# Minibinder substitutions against a Flavobacteriales lipoprotein

The target is a lipoprotein from a Flavobacteriales bacterium.

Target sequence: MKLLKTLCMLVILLTACNNIGTKKLTPYDAAQQACECMKLSKDSSEDGVQSFKDCNTKTTDMISEYKDDPEWMGKWREELMKILKDCMSE

Starting binder sequence: NEEEEEIDKLYEQVKEYKEYLMNLLFTNMDGKFTEEEVKKIKEMKKIVDKFLKKILKRKKDDEKTKKYIKLVFKAYWLIDTLLFIHEINQ

All structures and binding changes below are computed predictions, not measurements.

## Trial 1: p.Phe73Asp

p.Phe73Asp is likely a large setback for predicted binding. In the binder's third helix, Phe73 lies against target Met38, Ser41, Val49 and Phe52, while aspartate reaches only Ser41 and Phe52. A carboxylate is costly to remove from water, and this mostly nonpolar patch probably offers little in return. The starting design stays.

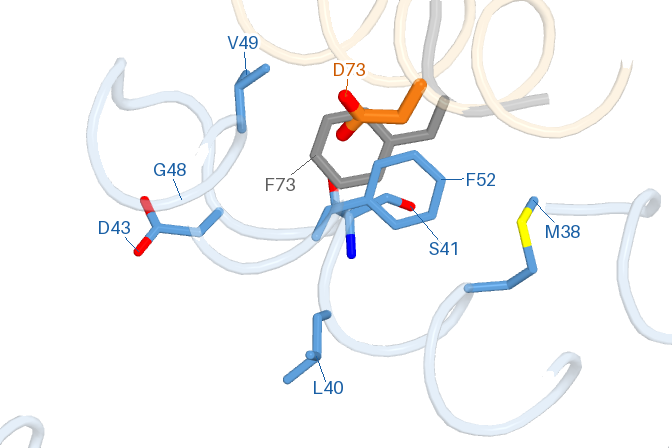
p.Phe73Asp near target Met38, Ser41, Val49 and Phe52, with the old side chain gray, the new one orange and target residues blue. Each close-up shows one of several predicted models, with close polar atoms joined by dashes; the text follows the consensus of the predictions, so the two can differ.

## Trial 2: p.Leu56His

Provided p.Leu56His is present, the binder's hold on the target is predicted to tighten. Leu56, in the second helix, touches target Ser45 and Glu46. Histidine keeps the Glu46 contact and donates a hydrogen bond to the backbone of target Ser44. A flat ring may fit this loop and helix end better than branched leucine, though the hydrogen bond's own contribution is unclear. His56 is carried forward.

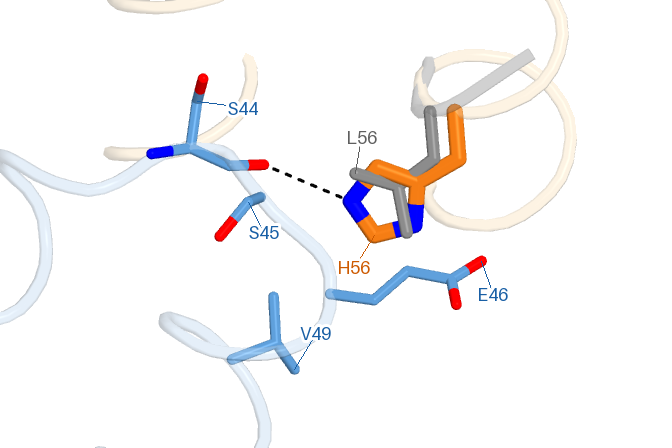
p.Leu56His beside target Ser44, Ser45, Glu46 and Val49.

## Trial 3: p.Phe73Asn

All told, the p.Phe73Asn variant is expected to bind more weakly than the best design so far. Asparagine retains target Ser41 and Phe52 but gives up the ring's contacts with Met38, Leu40 and Val49. The amide is uncharged, yet it still needs hydrogen-bond partners, which this patch seems poorly placed to supply. Phe73 stays.

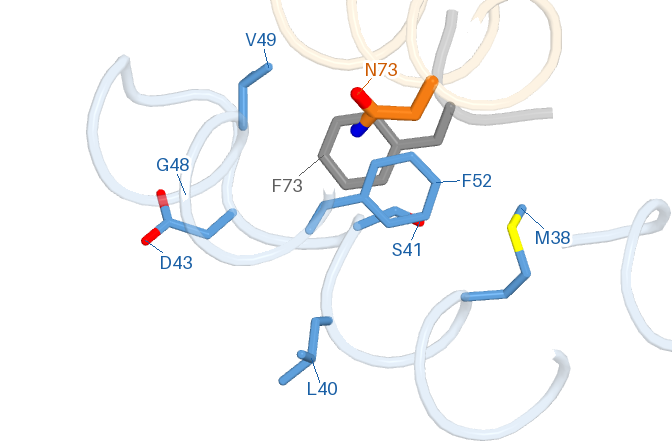
p.Phe73Asn among target Met38, Leu40, Ser41, Val49 and Phe52.

## Trial 4: p.Phe84Thr

With p.Phe84Thr under evaluation, the predicted result is a much looser binder than the best design so far. Farther along the third helix, Phe84 rests against target Thr60, Ile63, Ser64 and Trp76. Threonine reaches only Thr60. The phenyl ring appears closely matched to this site, and a short, partly polar side chain likely leaves it unfilled. Phe84 stays.

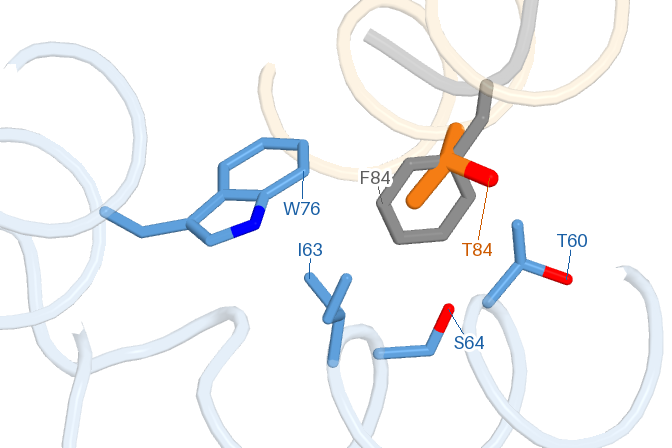
p.Phe84Thr facing target Thr60, Ile63, Ser64 and Trp76.

## Trial 5: p.Ile85Thr

p.Ile85Thr is likely a setback for modelled binding. Ile85, also in the third helix, sits against target Trp76 and Arg77, whereas threonine only grazes them. Both side chains branch at the beta carbon, but threonine is shorter and carries a hydroxyl. The loss of nonpolar reach is a plausible cause, and Ile85 stays.

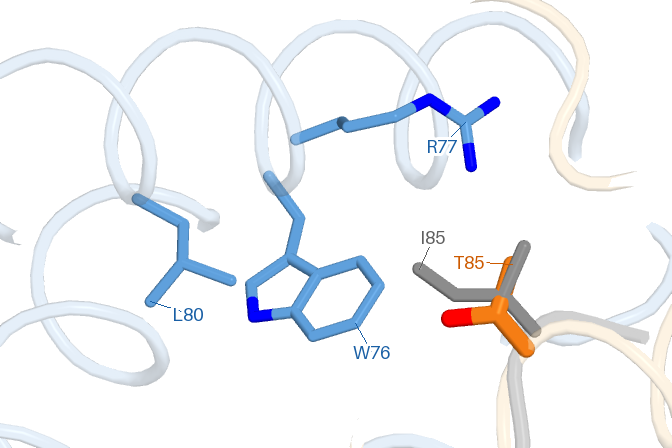
p.Ile85Thr near target Trp76, Arg77 and Leu80.

## Trial 6: p.Leu52Met

With p.Leu52Met present, the binder's hold is predicted to loosen. The binder's Leu52, in the second helix, touches target Val49, but methionine makes no lasting contact with the target. Both are hydrophobic, so the difference probably lies in shape: compact leucine meets the valine, while the flexible methionine chain does not settle there. Leu52 stays.

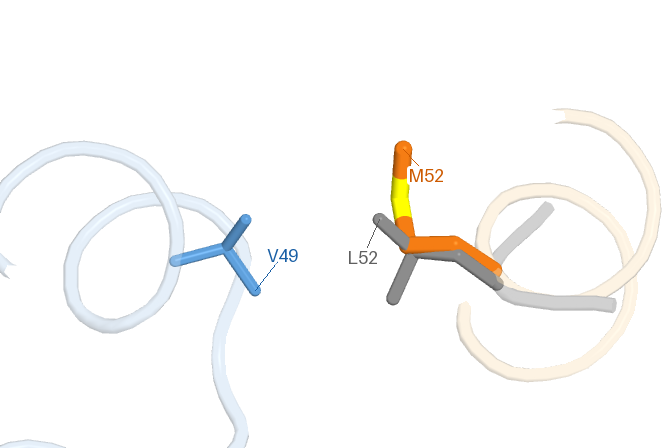
p.Leu52Met opposite target Val49.

## Trial 7: p.Asn28Tyr

Overall, the p.Asn28Tyr variant is computed to bind more weakly. Asn28 lies in the loop after the first helix, where its backbone accepts a hydrogen bond from target Arg77. Tyrosine has no persistent target contact, and Arg77 also loses its bond to the backbone of binder Leu25 and its contact with binder Ile85. Since a side-chain change removes backbone bonds, it probably alters the loop's shape or placement. Asn28 stays.

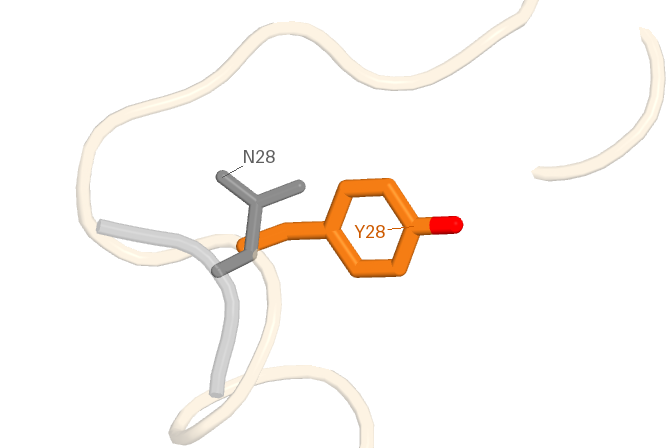
p.Asn28Tyr, with no target residue close enough to be drawn.

## Trial 8: p.Phe73Ala

The substitution evaluated is p.Phe73Ala, and it yields a predicted tighter binder than the best design so far. Alanine keeps target Met38 and Phe52 but no longer touches Leu40, Ser41 or Val49. Meanwhile, binder Ile69 picks up target Val49 and binder Tyr76 picks up target Lys53.

Similar gains accompany the asparagine variant, so they cannot be the whole explanation. A methyl group may relieve crowding without burying a polar group, as aspartate and asparagine would. Ala73 is carried forward with His56.

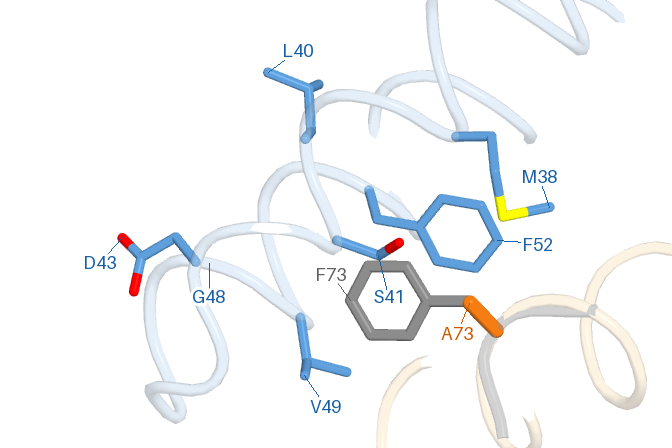
p.Phe73Ala among target Met38, Leu40, Ser41, Val49 and Phe52.

## Trial 9: p.Ile85Val

p.Ile85Val is likely a step back in predicted affinity. Valine, one carbon smaller than isoleucine, keeps target Trp76 but loses Arg77. That arginine also trades its backbone bonds with binder Leu25 and Asn28 for one with binder Met29. Taken with the threonine result, this suggests that nonpolar character alone is insufficient and that isoleucine's length helps position Arg77. Ile85 stays.

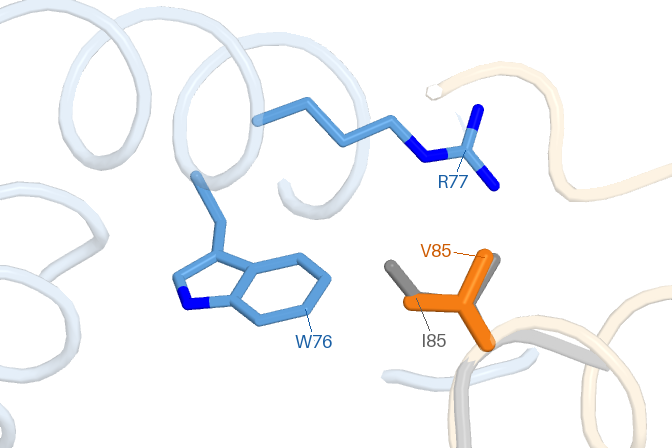
p.Ile85Val beside target Trp76 and Arg77.

## Trial 10: p.Phe84Trp

Provided p.Phe84Trp is present, the modelled hold on the target loosens sharply. Tryptophan keeps all of phenylalanine's partners, target Thr60, Ile63, Ser64 and Trp76, and adds target Met73. The contacts therefore do not explain the drop. With both a smaller and a larger replacement faring badly, the site may need a ring of about phenylalanine's size and shape. Phe84 stays.

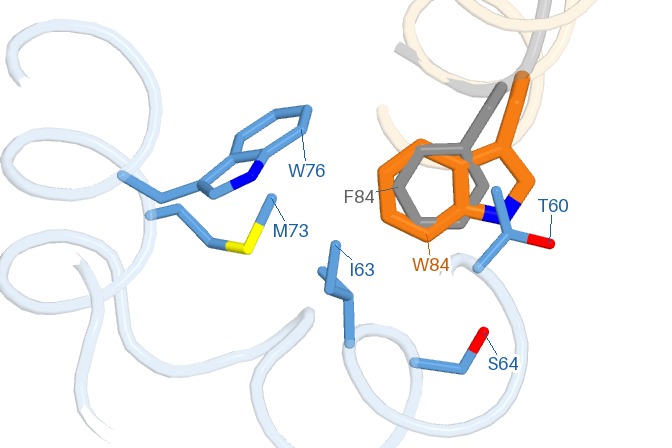
p.Phe84Trp facing target Thr60, Ile63, Ser64, Met73 and Trp76.

## Trial 11: p.Trp77Thr

All told, the p.Trp77Thr variant is predicted to bind more strongly. The binder's Trp77, midway along the third helix, touches target Ala34, Met38, Leu80, Ile83 and Met88. Threonine keeps only the two methionines.

The first helix rearranges its contacts as well. Binder Lys18 now touches target Met88 and hydrogen-bonds to its backbone, and binder Met22 moves from target Leu84 to Met88. Removing the bulky indole may let this helix settle against the target's C-terminal end. Thr77 is carried forward with His56 and Ala73.

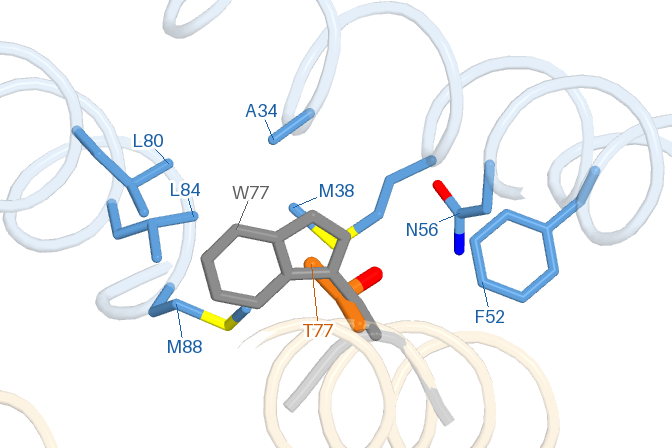
p.Trp77Thr near target Ala34, Met38, Leu80 and Met88.

## Trial 12: p.Ile88Val

When p.Ile88Val is evaluated, the resulting binder is predicted to be about as tight as the best design so far. Near the end of the third helix, either side chain touches target Lys67, a loop residue. Isoleucine's extra carbon seems to add little here, unlike at binder position 85. Ile88 stays.

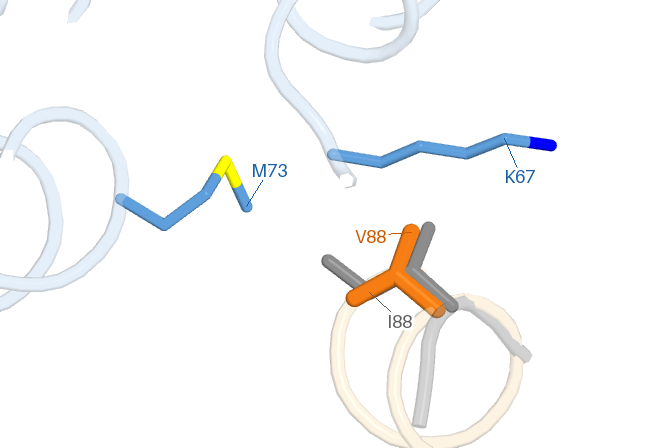
p.Ile88Val near target Lys67 and Met73.

## Trial 13: p.Lys66Val

p.Lys66Val is likely a major setback for computed binding. Lys66, early in the third helix, only brushes target Ser44, and valine has no consistent target contact. Nearby, binder His56 loses target Ser45 and Val49, and binder Ile69 also loses Val49. The effect is probably indirect: valine favors helices less than lysine does and may disturb how these neighbors are presented. Lys66 stays.

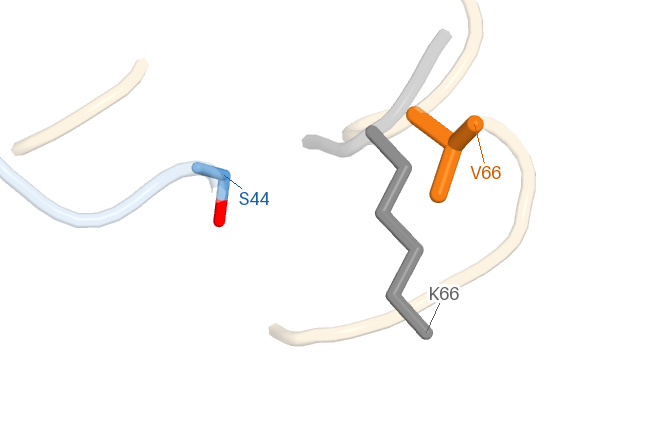
p.Lys66Val near target Ser44.

## Trial 14: p.Asp61Ala

With p.Asp61Ala present, the binder's grip is expected to hold about steady. Asp61, in the loop between the second and third helices, makes only glancing contact with target Ser44, and alanine makes none that persists. The carboxylate appears to contribute little at this edge of the interface. Asp61 stays.

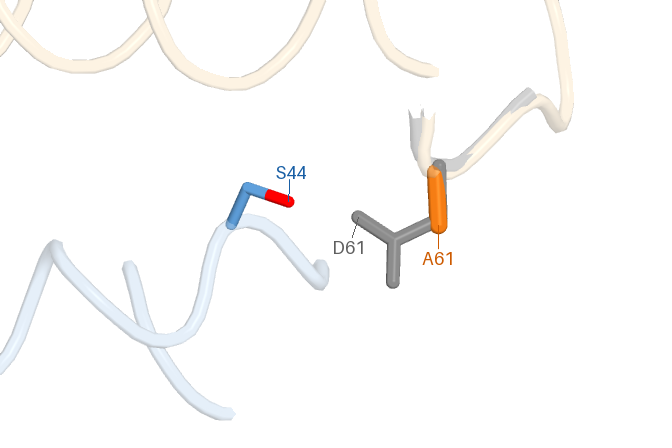
p.Asp61Ala near target Ser44.

## Trial 15: p.Lys74Gln

On balance, the p.Lys74Gln variant shows about the same predicted binding. Lys74, in the third helix, touches target Met38 and Met88 and hydrogen-bonds to the backbones of Met88 and Glu90. Glutamine keeps only the contact with Met88. Binder Met22 loses that methionine, while binder Lys70 gains target Glu90. Bonds to the end of a chain are often exposed to water, which may make these ones dispensable. Lys74 stays.

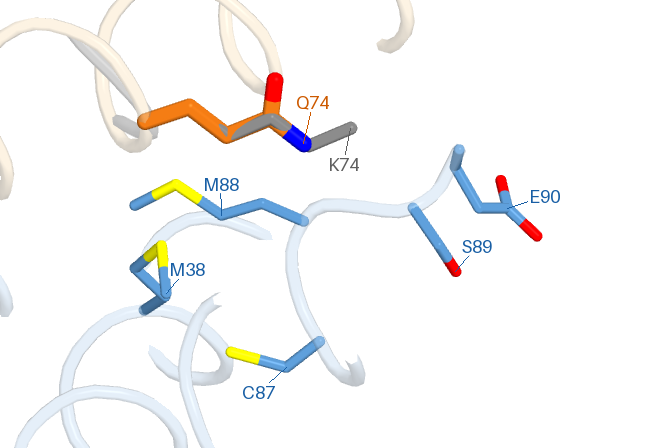
p.Lys74Gln near target Met38, Met88 and Glu90.

## Trial 16: p.Ala73Gln

Here p.Ala73Gln is evaluated, and the result is a predicted looser binder than the best design so far. In the current complex, Ala73 touches only target Phe52. Glutamine keeps it, reaches target Met38, and hydrogen-bonds to Ser41 and the Met38 backbone. However, binder Ile69 loses target Ser41 and binder Thr77 loses target Met38. The new bonds apparently do not repay the added bulk and the cost of burying an amide. Ala73 stays.

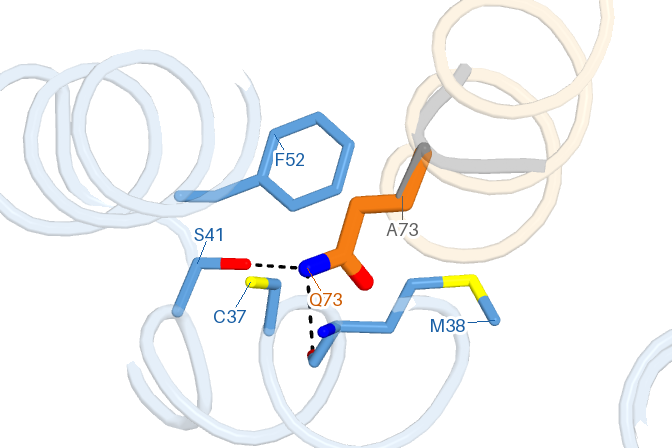
p.Ala73Gln among target Cys37, Met38, Ser41 and Phe52.

## Trial 17: p.His56Phe

p.His56Phe is likely a wash for predicted binding. Phenylalanine keeps histidine's contacts with target Ser45, Glu46 and Val49 but cannot form its hydrogen bond to the Ser44 backbone. Elsewhere, binder Lys70 gains a bond to the backbone of target Glu90. The similar result suggests that the flat ring matters more at this position than the hydrogen bond. His56 stays.

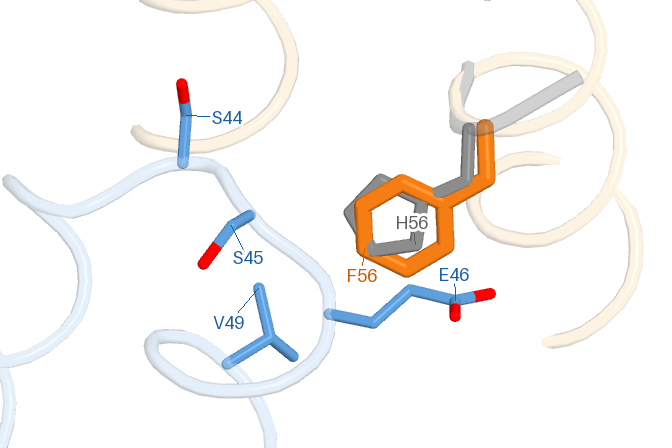
p.His56Phe beside target Ser44, Ser45, Glu46 and Val49.

## Trial 18: p.Thr81Lys

Provided p.Thr81Lys is present, the binder's hold is predicted to loosen greatly. Thr81, in the third helix, makes only faint contact with target Leu80. The lysine variant cannot be placed on the target with confidence, so its contacts are unknown. One possibility is that a long, charged side chain has neither room nor a partner against this nonpolar surface. Thr81 stays.

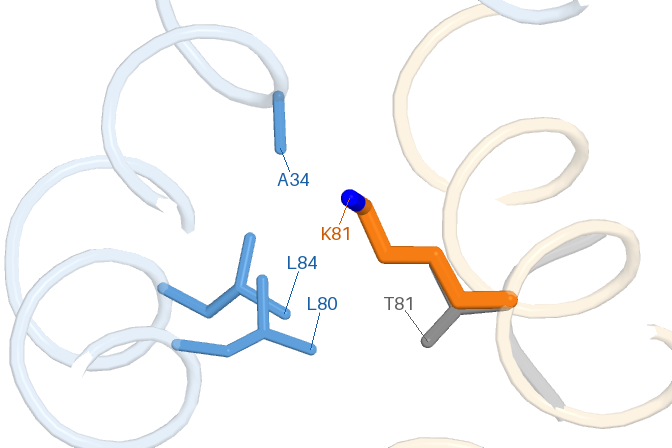
p.Thr81Lys laid onto the earlier design's pose, near target Ala34, Leu80 and Leu84.

## Trial 19: p.Gly31Gln

All told, the p.Gly31Gln variant is expected to bind more weakly. Gly31, in the loop after the first helix, just grazes target Arg77, and glutamine finds no stable target contact. The backbones of binder Leu25 and Asn28 both lose their bonds to Arg77, and binder His56 loses target Ser45. Glycine allows backbone angles that other residues disfavor, which the loop may need to meet the arginine. Gly31 stays.

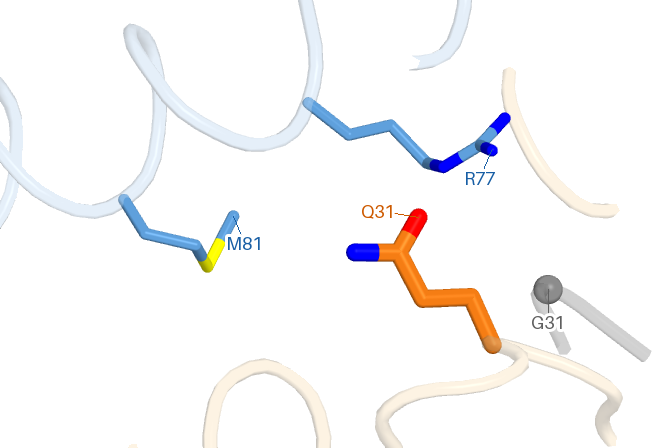
p.Gly31Gln near target Arg77 and Met81.

## Final design

The best design overall is p.Leu56His/p.Phe73Ala/p.Trp77Thr. It is predicted to bind far better than the starting design, with a confidently modelled interface.

Final binder sequence: NEEEEEIDKLYEQVKEYKEYLMNLLFTNMDGKFTEEEVKKIKEMKKIVDKFLKKIHKRKKDDEKTKKYIKLVAKAYTLIDTLLFIHEINQ

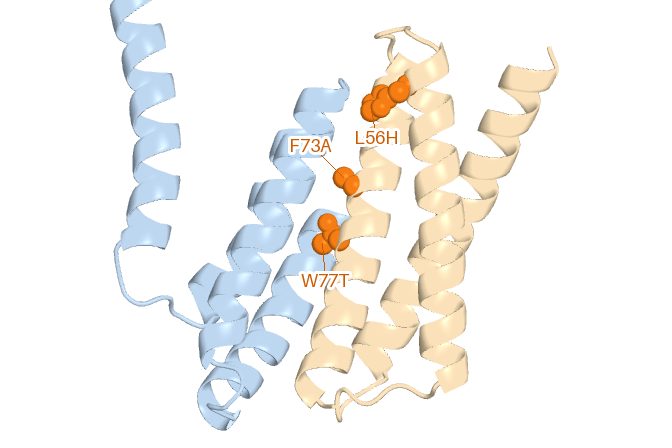
The whole final complex, with the target pale blue, the binder pale orange and the side chains that differ from the start as orange spheres.

## What this target wants from a binder

The predictions favor a third helix whose side chains are sized to their sites. Binder position 84 does best with phenylalanine against target Thr60, Ile63, Ser64 and Trp76, and position 85 with isoleucine against target Trp76 and Arg77. Smaller residues do better than the original aromatics at position 73, where alanine meets target Phe52, and position 77, where threonine meets target Met38 and Met88.

On the second helix, the models favor leucine at position 52 against target Val49, and a flat ring at position 56, either histidine or phenylalanine, over target Ser45, Glu46 and Val49. They also favor keeping binder Asn28 and Gly31, apparently so that the backbones of binder residues 25 and 28 can bond to target Arg77. Binder positions 61, 74 and 88 tolerate the substitutions tried.

The predictions argue against polar or charged side chains at binder position 73, threonine or tryptophan at 84, and shortening at 85. They also strongly disfavor valine at 66 and lysine at 81, although the original residues there scarcely touch the target. Extra contacts or hydrogen bonds are not enough by themselves: the models favor side chains that fit and leave their neighbors room to reach the target.